# Side-chain edits in a minibinder against a luciferase-like oxidoreductase

A loop tryptophan was the most distinctive residue of the site, lying against four side chains of the starting binder. It belonged to a luciferase-like oxidoreductase from Actinomycetota, the target of a helical minibinder of 65 residues. All structures and binding effects described here were computed, and none was measured.

Target sequence: MTIKLGYQIPNFSYGTGVEQLFPTVIAQAQEADAAGFDSVFVMDHFYQLPGIGAPEEPMLEAYTALGALATATQKVQLGTLVTGNTYRNPTLLAKAITTLDVVSAGRAILGIGAGWFELEHDSLGYEFGTFTDRFNKLDEALQIILPMLEGEQVTHDGTYYRAKGAFANPRFRDHIPLMIGGSGEKKTIPLAVRHFDHLNVIAGFDDLTAKLDVVKARCEDIGRDPATLETSMLLTVVLDDNASLDDVPEARRVRAAIGSPDAVAEQIKTKVLDKGIDGVIVNMPSYRPGAVAAVAEALRPVLAG

Starting binder sequence: MQEEMLELIEKLMAPGYDTEDDEGDEIFQRLLYLFQKVVEISGSGKGIDENIREKFFIVYSGFQQ

Binder helices 2 and 3 met this tryptophan, Trp116, and the target loop around Pro50, while an acidic stretch of the binder reached target residues 130–134 and 184–188. Each mutant of the binder was compared with the reference, meaning the best design up to that point.

## p.Arg53Asp

Arg53, in binder helix 3, formed a salt bridge with target Glu250. The models suggested that the p.Arg53Asp mutant may well have bound less tightly than the reference, and it was set aside. Asp53 paired with target Arg252 instead, and binder Ser61 lost its backbone hydrogen bond to target Arg255. New contacts at binder Gln65 apparently could not compensate for replacing a partner of Glu250 with a like charge.

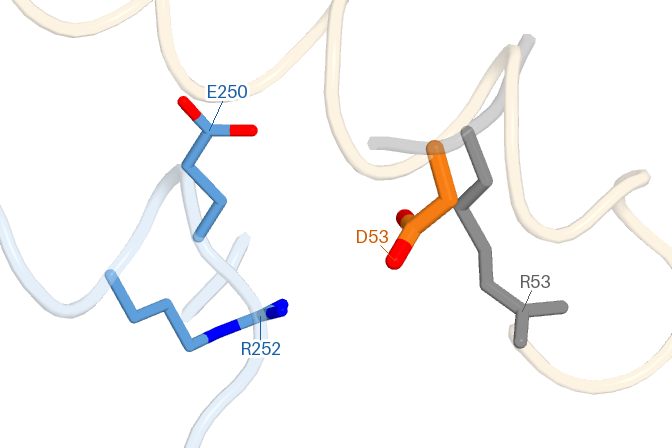
The p.Arg53Asp edit, with the old side chain in gray, the new one in orange, and target Glu250 and Arg252 in blue. The close-ups each come from a single predicted structure, whose polar contacts are dashed; the text counts only contacts that most of the models share.

## p.Asp22Thr

Asp22, early in binder helix 2, rested against target Thr130 and hydrogen-bonded to the Thr132 side chain and the backbone of Phe131 and Thr132. The p.Asp22Thr edit decreased predicted affinity and was not kept. Threonine retained the Thr130 contact and the side-chain bond, but in this model both bonds to the target backbone disappeared, which probably accounted for the decline.

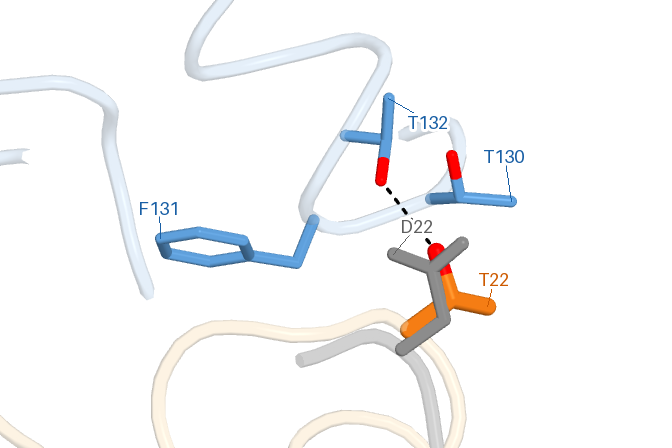
The p.Asp22Thr edit beside target Thr130, Phe131 and Thr132.

## p.Asp21Thr

Asp21, in the binder loop before helix 2, only grazed target Phe131. With p.Asp21Thr, computed affinity rose above that of the reference, and the edit was carried forward. Thr21 touched Phe131 just as lightly. Elsewhere, binder Glu20 gained a backbone hydrogen bond to target Lys187 and binder Ile58 met target Val254, while contacts with target Lys186, including a salt bridge, were lost. The loop may have settled differently, but the contacts at position 21 did not explain the gain.

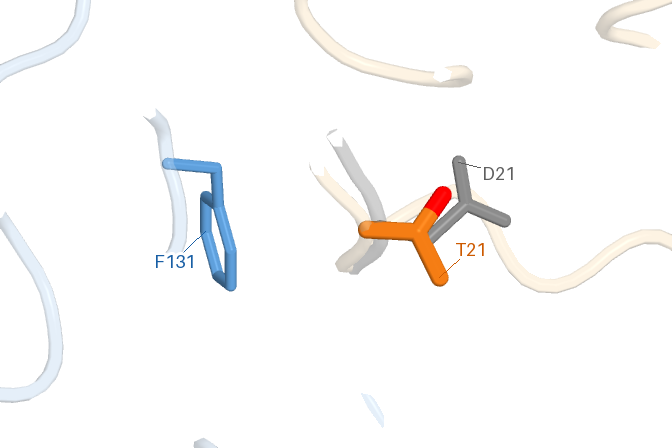
The p.Asp21Thr edit beside target Phe131.

## p.Asp25Asn + p.Phe35Trp

In binder helix 2, Asp25 lay against target Phe131 and formed a salt bridge with Arg134, while Phe35 covered target Pro50. With p.Asp25Asn + p.Phe35Trp in place, the binder was predicted to bind about as well as before, so the reference stood. Asn25 kept the Phe131 contact and hydrogen-bonded to Arg134, whereas Trp35 merely brushed target Pro50, Gly51 and Glu250. A neutral amide may have sufficed beside Arg134, although neither edit was examined alone.

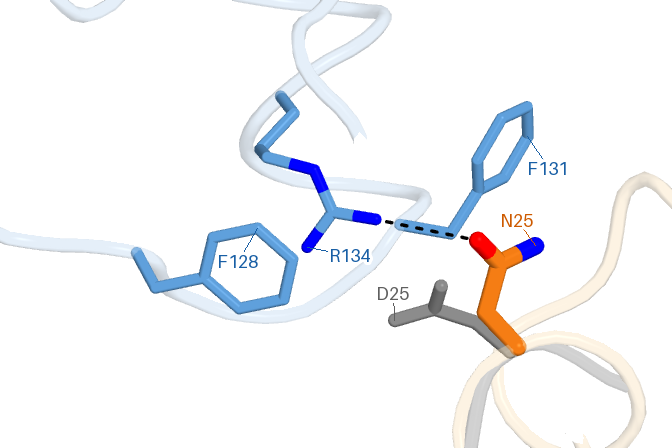
The p.Asp25Asn edit with target Phe128, Phe131 and Arg134.

## p.Gln64Ile

Gln64, in the binder's C-terminal loop, leaned on target Trp116. By prediction, the p.Gln64Ile mutant may well have bound more tightly than the reference, which it replaced. Ile64 contacted target Leu49 as well as Trp116, and neighbouring binder Gln65 gained a backbone hydrogen bond to target His45 and a contact with Val82. A hydrocarbon side chain probably suited this nonpolar surface better than an amide, which is costly to remove from water without a hydrogen-bonding partner.

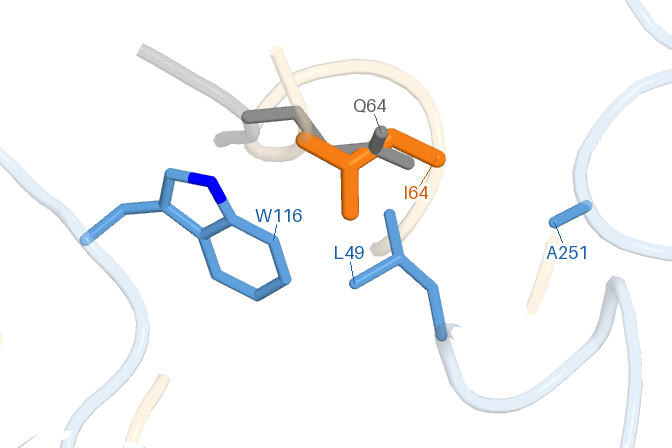
The p.Gln64Ile edit with target Leu49, Trp116 and Ala251.

## p.Phe57Tyr

Phe57, in binder helix 3, sat against target Gly51, Glu250 and Ala251. The p.Phe57Tyr edit left modelled affinity essentially unaltered and was not retained. Tyrosine touched the same three residues, suggesting that the shared aromatic ring did the work and the hydroxyl added little.

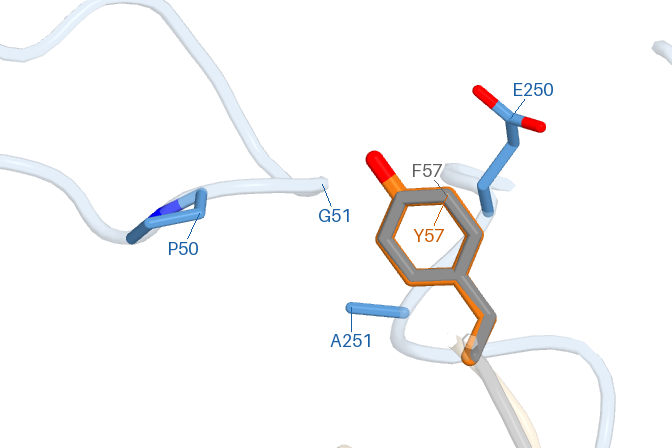
The p.Phe57Tyr edit with target Pro50, Gly51, Glu250 and Ala251.

## p.Gln36Val + p.Gly45Ser

Gln36, in binder helix 2, made only glancing contact with target Pro50 and Leu119, and Gly45, in a binder loop, had no stable partner on the target. The predicted affinity of p.Gln36Val + p.Gly45Ser rose above that of the reference, and both edits were carried forward.

Val36 settled against Pro50 and Leu119, and Ser45 hydrogen-bonded to target Glu250. Binder Phe35 also gained contact with Pro50, while binder Ile58 left target Val254. Closer nonpolar packing, the new hydrogen bond or both could have been responsible, since no mutant separated them.

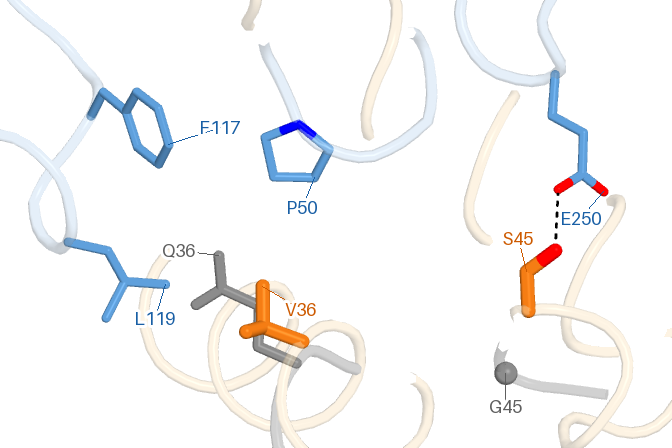
The p.Gln36Val + p.Gly45Ser edits with target Pro50, Phe117, Leu119 and Glu250.

## p.Lys37Glu + p.Gly62Ala

Lys37, in binder helix 2, made no lasting target contact, and Gly62, in helix 3, skimmed target Ile202 and Arg255. With p.Lys37Glu + p.Gly62Ala in place, expected binding was much the same, and neither edit was adopted. Glu37 remained unengaged and Ala62 kept the same faint contacts, so both positions seemed peripheral.

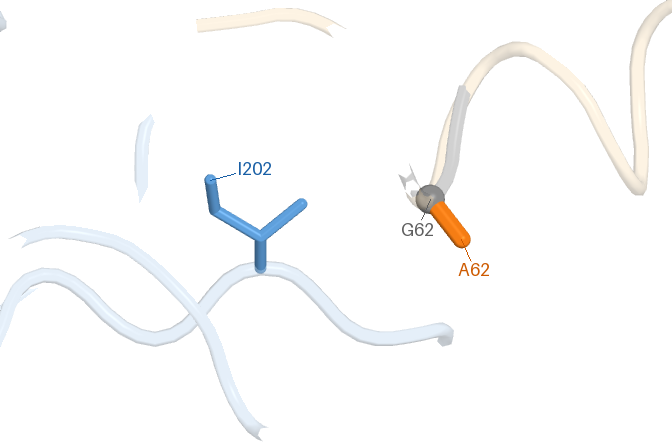
The p.Gly62Ala edit beside target Ile202.

## p.Asp22Leu

Binder Asp22 still touched target Thr130 and held its hydrogen bonds to Phe131 and Thr132. The p.Asp22Leu mutant was predicted to bind less tightly than the reference and was discarded. Leucine kept only the Thr130 contact, and some contacts shifted at the binder's C-terminus. Although similar to aspartate in shape, its side chain cannot accept hydrogen bonds, which was the likely cause.

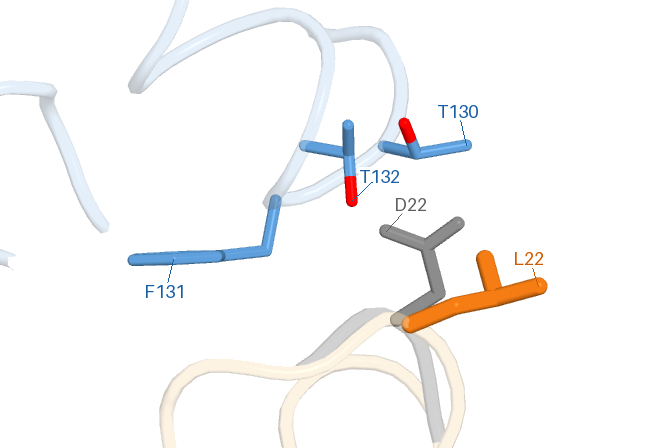
The p.Asp22Leu edit with target Thr130, Phe131 and Thr132.

## p.Phe63Arg + p.Ile64Met

Phe63, at the end of binder helix 3, lightly touched target Trp116, which in this reference was the only firm partner of binder Ile64. Together, p.Phe63Arg + p.Ile64Met did not appreciably alter computed affinity, and the reference was unchanged. Arg63 stayed at the margin of Trp116, while Met64 reached target Leu49, Ile52, Trp116 and Ala251. The wider contact brought no evident benefit, perhaps because flexible methionine is costly to immobilize or because the two edits offset each other.

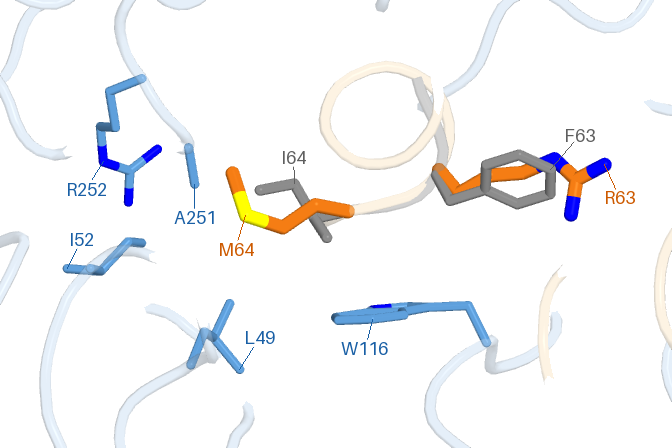
The p.Phe63Arg + p.Ile64Met edits with target Leu49, Ile52, Trp116, Ala251 and Arg252.

## p.Arg53His

Binder Arg53 lay along target Glu250 and formed a salt bridge with it. The modelled affinity of p.Arg53His stayed roughly level with the reference, so arginine was retained. His53 both contacted Glu250 and hydrogen-bonded to it. Read alongside the aspartate mutant, this suggested that the position needed a compatible polar partner for Glu250, though not necessarily a salt bridge.

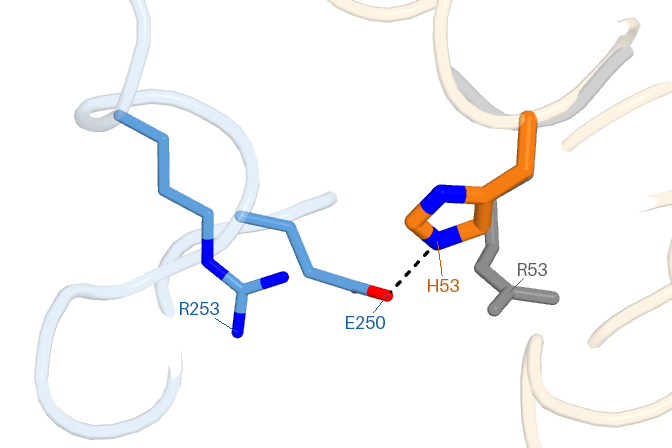
The p.Arg53His edit with target Glu250 and Arg253.

## p.Gln2Glu + p.Gly62Phe

Gln2, in binder helix 1, had no persistent target contact, and binder Gly62 scarcely reached target Ile202 and Arg255. With p.Gln2Glu + p.Gly62Phe in place, the binder was expected to bind about equally well, and the pair was not kept. Glu2 found no partner, while Phe62 lay against target Ala203 and Gly204. Binder Ile58 regained target Val254, but binder Val36 lost target Pro50 and binder Glu20 lost a bond to the backbone of target Lys187. These gains and losses may have cancelled.

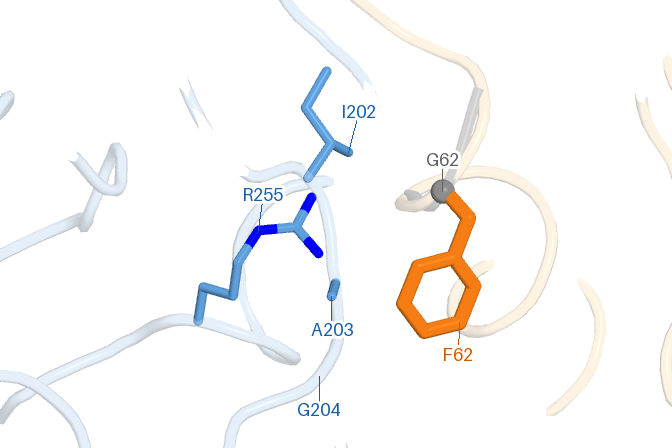
The p.Gly62Phe edit with target Ile202, Ala203, Gly204 and Arg255.

## p.Asp22Lys + p.Phe28Pro

In binder helix 2, Asp22 engaged target residues 130–132 and Phe28 rested on target Trp116. The p.Asp22Lys + p.Phe28Pro mutant was predicted to bind far less tightly than the reference and was rejected. Lys22 touched Thr130 but made none of aspartate's hydrogen bonds, and Pro28 had no stable target contact. Renewed bonds to target Lys186 did not rescue the mutant. Proline, lacking a backbone amide hydrogen, may also have destabilized the helix, but the loss could not be apportioned between the edits.

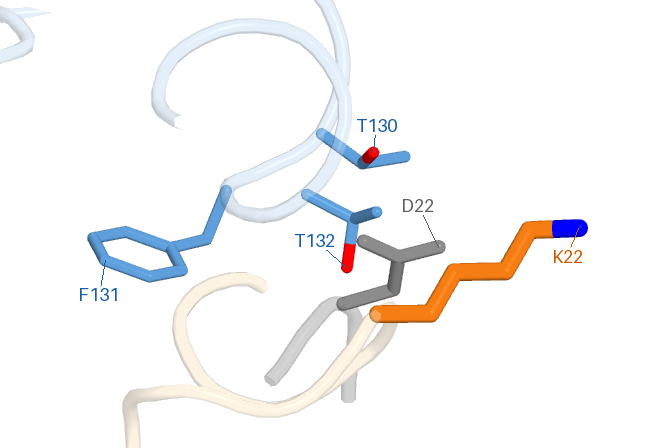
The p.Asp22Lys edit with target Thr130, Phe131 and Thr132.

## p.Asp22Thr in a different background

The p.Asp22Thr edit recurred in the updated reference, where binder Asp22 made its original contacts with target Thr130, Phe131 and Thr132. This time it left predicted affinity about the same, and aspartate stayed. Thr22 again touched Thr130 and bonded to the Thr132 side chain, but now also kept a bond to the Thr132 backbone. That surviving bond may explain why the same edit was tolerated in one background and costly in another.

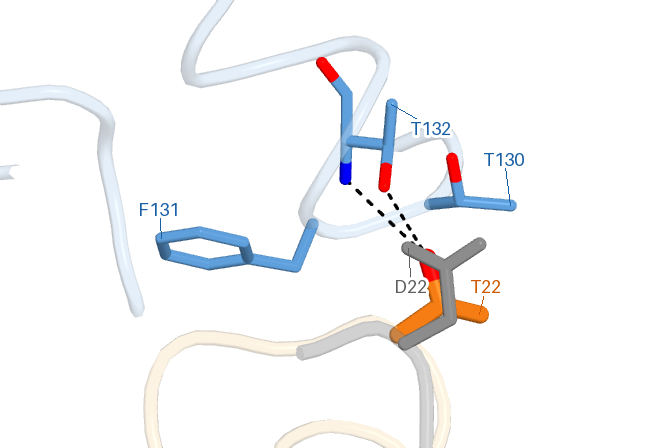
The p.Asp22Thr edit with target Thr130, Phe131 and Thr132.

## The design carrying p.Asp21Thr + p.Gln36Val + p.Gly45Ser + p.Gln64Ile

The best design overall combined these four edits. Its predicted binding was far better than that of the starting binder, and its interface was modelled with confidence.

Final binder sequence: MQEEMLELIEKLMAPGYDTETDEGDEIFQRLLYLFVKVVEISGSSKGIDENIREKFFIVYSGFIQ

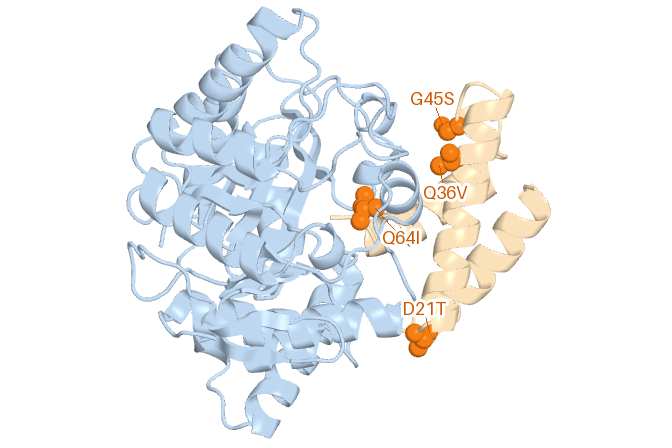
The whole final complex, with the target in pale blue, the binder in pale orange and the side chains that differ from the start as orange spheres.

The predictions favored a nonpolar centre with polar anchors around it. Binder Phe28, Tyr60 and Ile64 covered target Trp116, while binder Leu32, Phe35, Val36 and Phe57 packed around target Pro50, Gly51, Phe117 and Leu119. A hydrophobic side chain was preferred at position 64, valine at 36 was favored jointly with serine at 45, and threonine was preferred to aspartate at 21.

Among the binder's anchors, Asp22 was the most dependable acceptor for the backbone of target Phe131 and Thr132, and either arginine or histidine at 53 suited target Glu250. Binder Asp25 paired with target Arg134. Binder Glu20, Gln29 and Gln65 supplied further hydrogen bonds, although they were never varied. The predictions disfavored an acid at 53, side chains at 22 that gave up both bonds to the target backbone and, with less certainty, proline in place of the aromatic ring at 28.